The target is the bacterial large ribosomal subunit protein bL21: MYAICNLKGHQVKVRPDETIKVQYRGDTKPGDIIVLDDILLLHNGKELKIGKPTVSAKVHAKVVEHGRDPKVIVFRKKKRTEYKKHKGHKQWFTLLHIEKIEAN

The starting binder is an antibody Fv: VH: EVQLVESGGDLVKPGGSLKLSCAASGFTFSDYAMSWVRQTPDKRLEWVATIRVHRLRTYYPDSVKGRFTISRDNAKNTLYLQMSSLKSEDSAMYYCARIEHLLGFAFDYWGQGTLVTVSA VL: DIVMTQSPSSLTVTAGEKVTMSCTSSQSLYDEQLDQNFLTWYQQKPGQPPKVLIYWASTRASGVPDRFTGSGSGTDFTLTISSVQAEDLAVYYCQNYVDDTITFGGGTKLELK

Predicted starting complex, target first:
């Protein structure tokens, strides 16, 4: 069983009992349950349901913690030369544990 | 109702070992990163260890790295600090503290502390 | 390592006076992604563990009186008590959080005349 969720314009494939890394959700704390209801596709092991625009389903996810990625090298695209190869930006993220996928 | 209760502080000789415990209640212990923070006799605060939730990652300052080990038993709601090769500068009140992400990763709850004295 | 310097080390004032104390970091504590400074102020009263007073440099924790104001950004931070009360007798510590490491300032002790 899996679903494809739309998270702020990014499609993310999720399965029960997986931990996924998503964009930082700073209004949450470890232990919070969030519901992902923008479900584009659901496969229940037997059949595939495709949304246009969405499938009637919910993904329940538990916030595990927030963290920060190692350095990310930022290139300034508008310059004709590379800029600051060694100056990275660390990216904050949120870890979500997929508790269940609920078909409505 | 959040409570953190430290125990295991004692008088030890230099080079000795000691294991501290912190009993947690009133919250879902397994959801929180936890730390040990010590206060020396001159009232300075020093962070000594953190254990995260995900993969139980641990972090230490250079002053204790290799000598101290933080661990947790989520089934018993207990945080531990194993100290070895103790030095006189390790003498302090040792606090168990909870990290709260919504408060800018501050320590929002502290225990009352357990006293460690390292003396010849 | 980040060095956190607090000044003054102690203050003696009369109740009702305005008090200002500083915390300086050897590195910027500003995070561009979060648009926040990783700077926390603690109050520690005699015989008690520290308590969060201000987080993210300027946000008061729940139950903290309006007379406490945190300000500053980057490397220089200030805690101001607009009218000191008797219950404000404490040591005040600043703290950072950078790359899962934590450093405290040396503290500012507030005493009343």
């Amino acid at each position: 069983m899996y679903a494809i969720c739309n998270l702020k314009g990014h499609q993310v494939k999720v399965r029960p009992d997986e931990t996924i890394k998503v964009q930082y959700r700073g209004d949450t704390k470890p232990g919070d349950i969030i519901v992902l209801d923008d479900i584009l596709l659901l496969h229940n092991g037997k059949e595939l349901k495709i949304g246009k625009p969405t499938v009637s389903a919910k993904v329940h996810a538990k916030v595990v913690e927030h963290g920060r990625d190692p350095k990310v090298i930022v290139f300034r695209k508008k310059k004709r030369t590379e800029y600051k190869k060694h100056k990275g930006h660390k990216q904050w993220f949120t870890l979500l544990h997929i508790e269940k996928i609920e078909a409505n | 109702e959040v409570q953190l209760v430290e125990s295991g502080g004692d008088l030890v000789k230099p080079g000795g070992s000691l294991k501290l415990s912190c009993a947690a209640s009133g919250f879902t212990f397994s959801d929180y990163a936890m730390s040990w923070v010590r206060q020396t006799p001159d009232k300075r605060l020093e962070w000594v260890a953190t254990i995260r939730v995900h993969r139980l990652r641990t972090y230490y300052p250079d002053s204790v790295k290799g000598r101290f080990t933080i661990s947790r038993d989520n089934a018993k709601n207990t945080l531990y600090l194993q100290m070895s090769s103790l030095k006189s500068e390790d003498s302090a009140m040792y606090y168990c503290a909870r990290i709260e992400h919504l408060l800018g990763f501050a320590f929002d709850y502290w225990g009352q502390g357990t006293l460690v004295t390292v003396s010849a | 390592d980040i060095v956190m310097t607090q000044s003054p080390s102690s203050l003696t004032v009369t109740a009702g006076e305005k008090v200002t104390m500083s915390c300086t970091s050897s590195q910027s504590l500003y995070d561009e992604q979060l648009d926040q400074n990783f700077l926390t102020w603690y109050q520690q009263k005699p015989g008690q563990p520290p308590k969060v007073l201000i987080y993210w440099a300027s946000t008061r924790a729940s139950g903290v009186p309006d007379r406490f104001t945190g300000s500053g950004s980057g490397t220089d931070f200030t805690l101001t008590i607009s009218s000191v009360q008797a219950e404000d007798l404490a040591v005040y510590y600043c703290q950072n959080y950078v790359d899962d490491t934590i450093t405290f300032g040396g503290g500012t002790k507030l005493e009343l005349k």

Binder residues carry H: for the heavy chain or L: for the light, numbered sequentially along each chain, and target residues have no prefix. All structures and outcomes here are computed, and none has been checked by experiment.

The site spans strands and loops. At the start, the heavy chain meets the target from D27 to G31 and the strand bearing E65 and H66. The light chain faces R68, K90 and Q91, and both chains lie against W92.

## Mutant 1

What does H:R52N + H:L102P do to the starting design?

It is computed to be unfavorable, so the start remains the incumbent, the best design so far. H:R52 forms a salt bridge with E65 and a hydrogen bond to the H66 backbone, while H:L102 rests on D27, T28 and K29. The mutant cannot be placed reliably on the target, so its contacts offer no explanation.

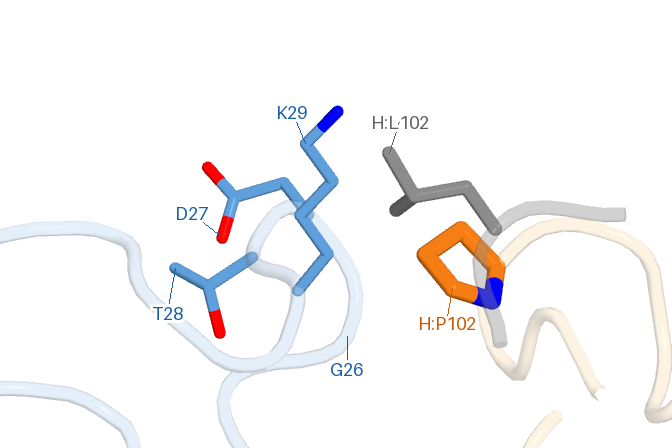
H:L102P near G26, D27, T28 and K29, with the old side chain gray, the new one orange and target residues blue. Each close-up shows one of several predicted models, with close polar atoms joined by dashes; a bond that most other predictions lack is treated as absent in the text.

## Mutant 2

How does H:D31N + L:Q33E fare?

The pair is computed to be favorable and becomes the incumbent. H:N31 gives up a salt bridge with K62 and hydrogen-bonds to the P30 backbone. L:E33 keeps the bond to the W92 backbone, adds one to the Q91 backbone and lies against K90, whose positive charge may suit it. H:H101 also gains bonds to the G26 and T28 backbone. Neither edit can be credited alone.

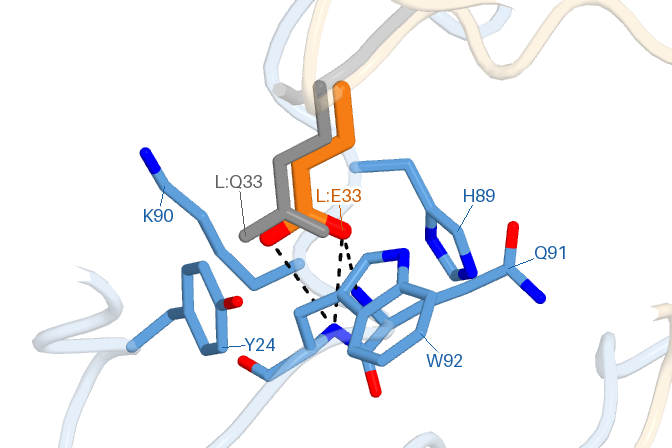
L:Q33E beside K90, Q91 and W92.

## Mutant 3

What comes of L:D99Y?

This edit is computed to be favorable and is carried forward. In the incumbent, the aspartate forms a salt bridge with R68; tyrosine instead lies against R68, P70 and K71. A broad ring meeting proline and the long basic side chains may be worth more here than the charge pair.

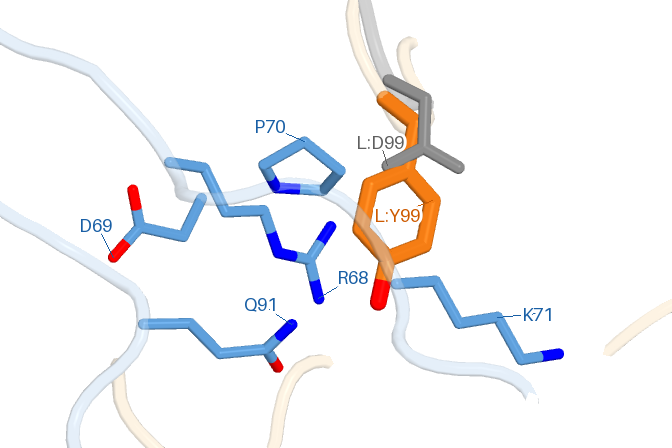
L:D99Y with R68, P70 and K71.

## Mutant 4

What happens with H:H101S + L:E33Y?

The result is computed to be unfavorable, and the incumbent stays. H:H101 hydrogen-bonds to H66 and the G26 and T28 backbone, whereas the short serine only grazes the target. L:Y33 still touches W92 but loses K90 and the bonds to the Q91 and W92 backbone. Lost hydrogen bonding on either chain could be responsible.

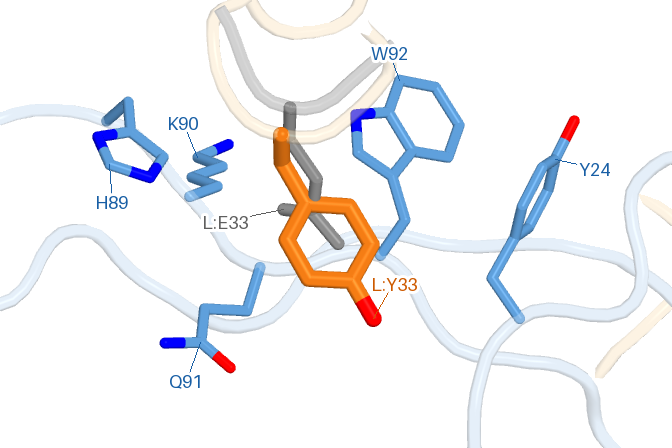
L:E33Y near K90, Q91 and W92.

## Mutant 5

How does H:V53I + H:H54Y in CDR-H2 compare?

It is computed to be favorable, and both edits join the incumbent. Each position keeps its backbone hydrogen bond to E65. Isoleucine now reaches P30 as well as E65, and tyrosine adds V64 to the contacts with T19 and L95. Together, the larger side chains probably cover this largely nonpolar surface more fully.

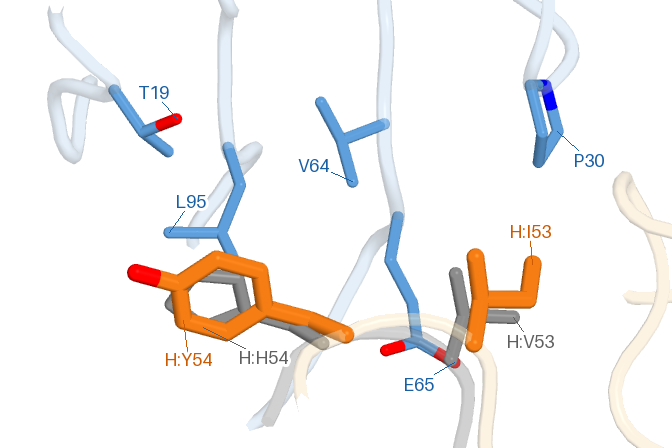
H:V53I + H:H54Y among T19, P30, V64, E65 and L95.

## Mutant 6

What is the effect of L:Y99L?

The swap is computed to be about neutral, so tyrosine is retained. Leucine keeps contact with R68 but lacks the ring's contact with P70 and the hydrogen bond it now makes to Q91. This suggests that nonpolar bulk against R68 matters more than those extras.

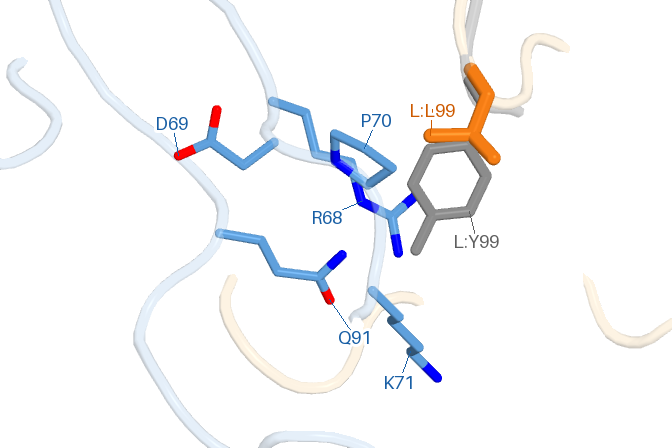
L:Y99L next to R68, P70 and Q91.

## Mutant 7

Where does H:N31D + L:F38G lead?

To a design computed to be unfavorable, which is set aside. H:D31 still touches P30 but, lacking an amide donor, no longer bonds to its backbone. Glycine removes the ring that L:F38 lays against W92, and H:H101 loses its bonds to G26 and H66. Any of these losses could contribute.

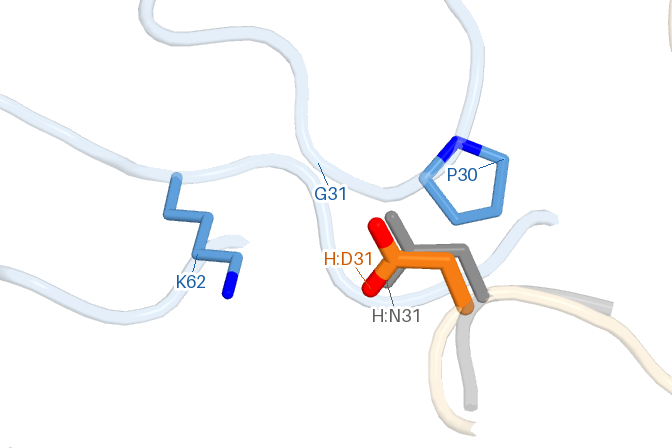
H:N31D with P30, G31 and K62.

## Mutant 8

What about L:F38Y + L:Y97N?

This mutant is computed to be strongly unfavorable and is dropped. L:Y38 stays against W92 and adds hydrogen bonds to it and R68, while neither residue at L:97 has a lasting target contact. Across the interface, however, H:N31 and H:H101 lose their bonds to the backbone of P30, G26 and T28. The edits may shift how the Fv sits, outweighing the local gains.

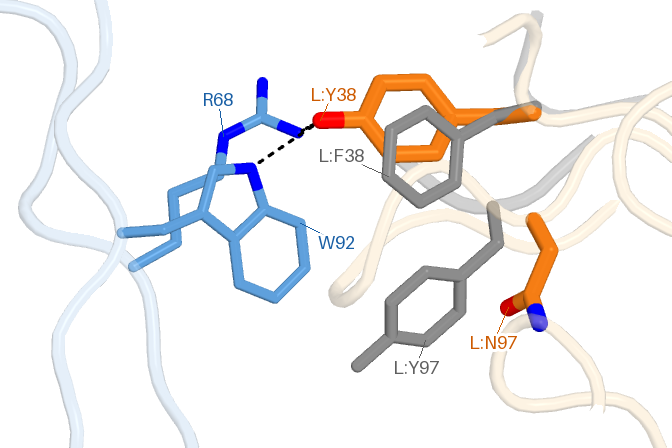
L:F38Y + L:Y97N shown with R68 and W92.

## Mutant 9

How does L:D31Q + L:E33P in CDR-L1 turn out?

It is computed to be highly unfavorable, leaving the incumbent in place. Neutral L:Q31 replaces the salt bridge to R68 with a hydrogen bond and lets go of W92. L:P33 touches G88 and H89 instead of holding the stretch from K90 to W92. Removing these acidic groups, perhaps with proline reshaping the loop, plausibly undoes its fit.

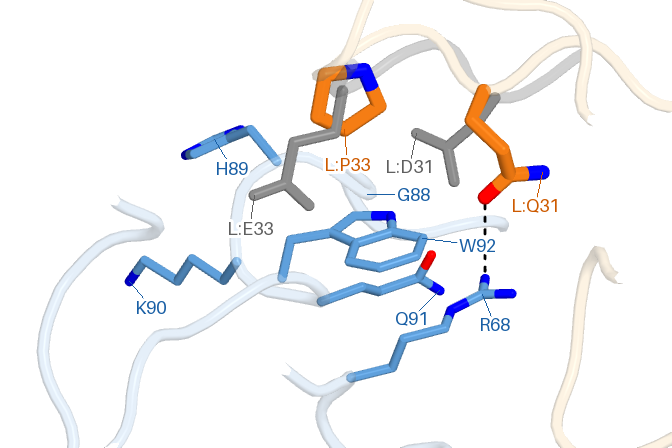
L:D31Q + L:E33P near R68, G88, H89, K90 and W92.

## Mutant 10

What follows from H:N31L + H:H101T?

The combination is computed to be unfavorable and is not kept. Leucine touches P30 and G31, but its side chain cannot hydrogen-bond. Threonine keeps contact with H66 without histidine's bonds to it, G26 or T28. Simple contact seems a poor substitute for polar pairing along this loop.

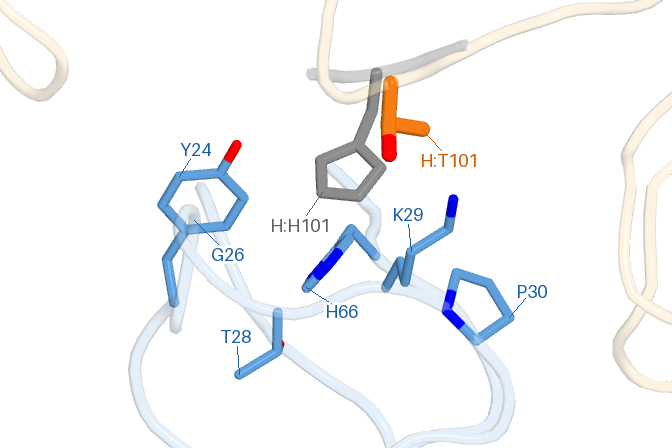
H:H101T among G26, T28, K29 and H66.

## Mutant 11

How does the design respond to H:N31D + H:L102E?

The change is computed to be unfavorable, and the incumbent holds. H:D31 again loses the bond to the P30 backbone, and H:H101 loses its bond to G26. H:E102 lies against K29 as leucine does, without forming a salt bridge, so the added charges may shed water for little return.

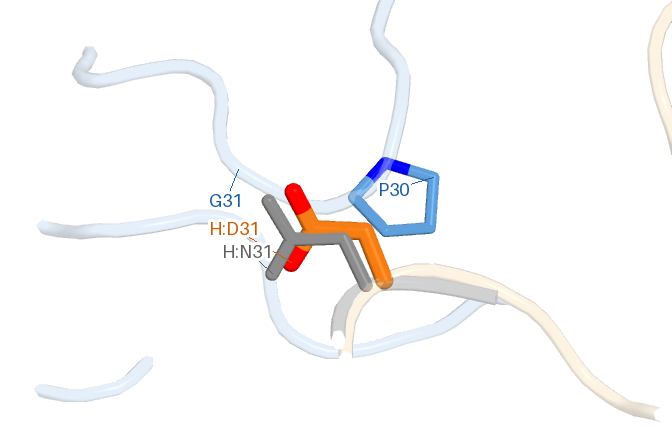
H:N31D beside P30 and G31.

## Mutant 12

What does H:Y54H + L:L34S bring?

An outcome computed to be strongly unfavorable, so neither edit stays. In the incumbent, H:Y54 covers T19, V64 and L95, and L:L34 sits against Y24 and W92. Smaller, more polar side chains might give up that cover, but the mutant's modelled placement is too uncertain to tell.

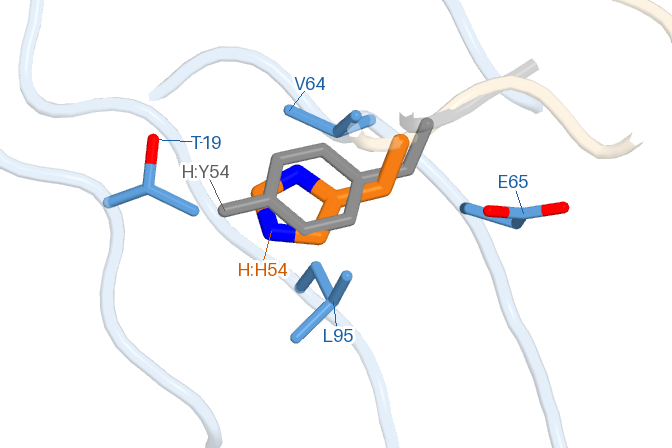
H:Y54H with T19, V64, E65 and L95.

## Mutant 13

How does H:R52L + L:F38M measure up?

It is computed to make little difference, and the incumbent is unchanged. Leucine still touches E65, though the salt bridge and the bond to the H66 backbone are gone. Methionine takes over the contact with W92. Unless the edits offset each other, arginine's polar bonds and the aromatic ring both appear dispensable.

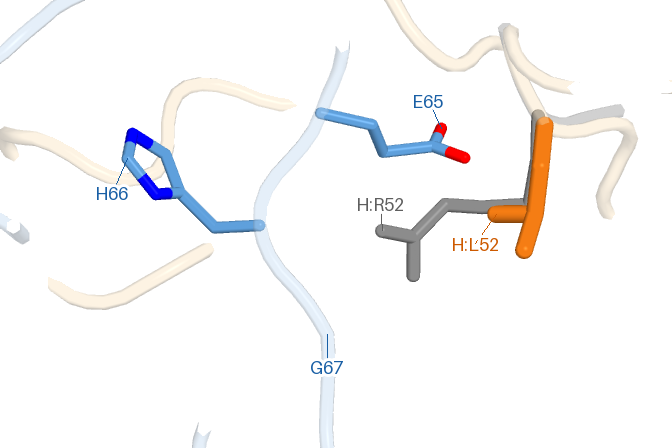
H:R52L along E65, H66 and G67.

## Mutant 14

What results from H:R52K + L:I102Y?

This pair is computed to be favorable and takes over as the incumbent. Lysine lies against E65 without arginine's salt bridge or its bond to the H66 backbone. L:102 makes no consistent target contact before or after. The contacts do not explain the gain, and either edit could be its source.

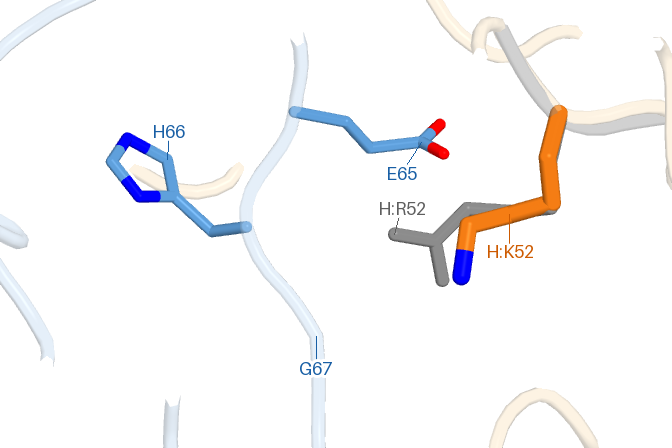
H:R52K next to E65, H66 and G67.

## Mutant 15

What does H:L102I + H:F105T do in CDR-H3?

It is computed to be highly unfavorable and is discarded. H:I102 leaves K29 and bonds through its backbone to Y24, while H:T105 loses the contact with W92. H:L103 settles against Y24 and W92, and H:H101 loses its bonds to G26, T28 and H66. The loop appears to rearrange at the expense of its polar contacts.

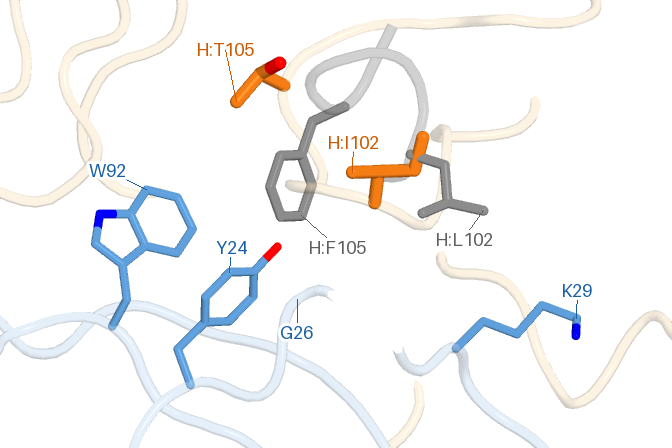
H:L102I + H:F105T with Y24, G26, K29 and W92.

## The resulting design

Mutant 14 is the best overall, computed to be far more favorable than the start. It carries H:D31N + H:R52K + H:V53I + H:H54Y + L:Q33E + L:D99Y + L:I102Y.

Its sequence is: VH: EVQLVESGGDLVKPGGSLKLSCAASGFTFSNYAMSWVRQTPDKRLEWVATIKIYRLRTYYPDSVKGRFTISRDNAKNTLYLQMSSLKSEDSAMYYCARIEHLLGFAFDYWGQGTLVTVSA VL: DIVMTQSPSSLTVTAGEKVTMSCTSSQSLYDEELDQNFLTWYQQKPGQPPKVLIYWASTRASGVPDRFTGSGSGTDFTLTISSVQAEDLAVYYCQNYVYDTYTFGGGTKLELK

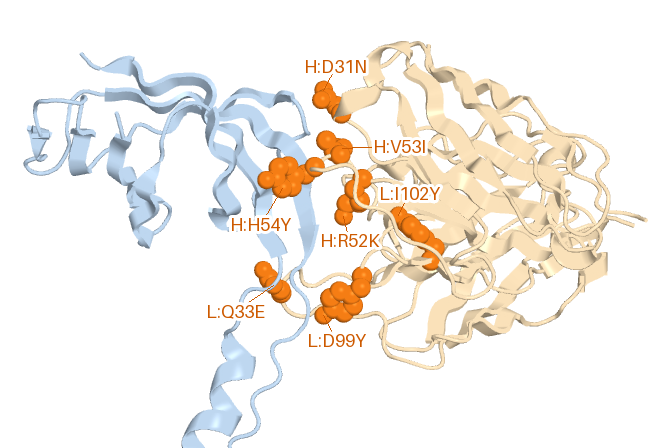
The whole final complex, with the target pale blue, the binder pale orange and side chains that differ from the start as orange spheres.

## What does this target want from a binder?

The predictions favor hydrogen bonds to the target's backbone: asparagine at H:31 for P30, histidine at H:101 for G26 and T28, and glutamate at L:33 for Q91 and W92. They also favor surrounding W92 with the nonpolar H:F105, L:L34 and L:F38, with methionine apparently tolerated at L:38, while acidic L:D31 pairs with R68.

Bulk is preferred at H:I53 and H:Y54, over P30, V64 and L95, and at L:99, where tyrosine and leucine serve about equally against R68. H:52 touches E65 but does not seem to need a salt bridge.

The predictions count against small replacements around W92, proline in the contact loops where tried, and edits that disturb the H:H101 bonds, even from a distance. Only L:99 is edited on its own, so the other preferences are inferred from pairs.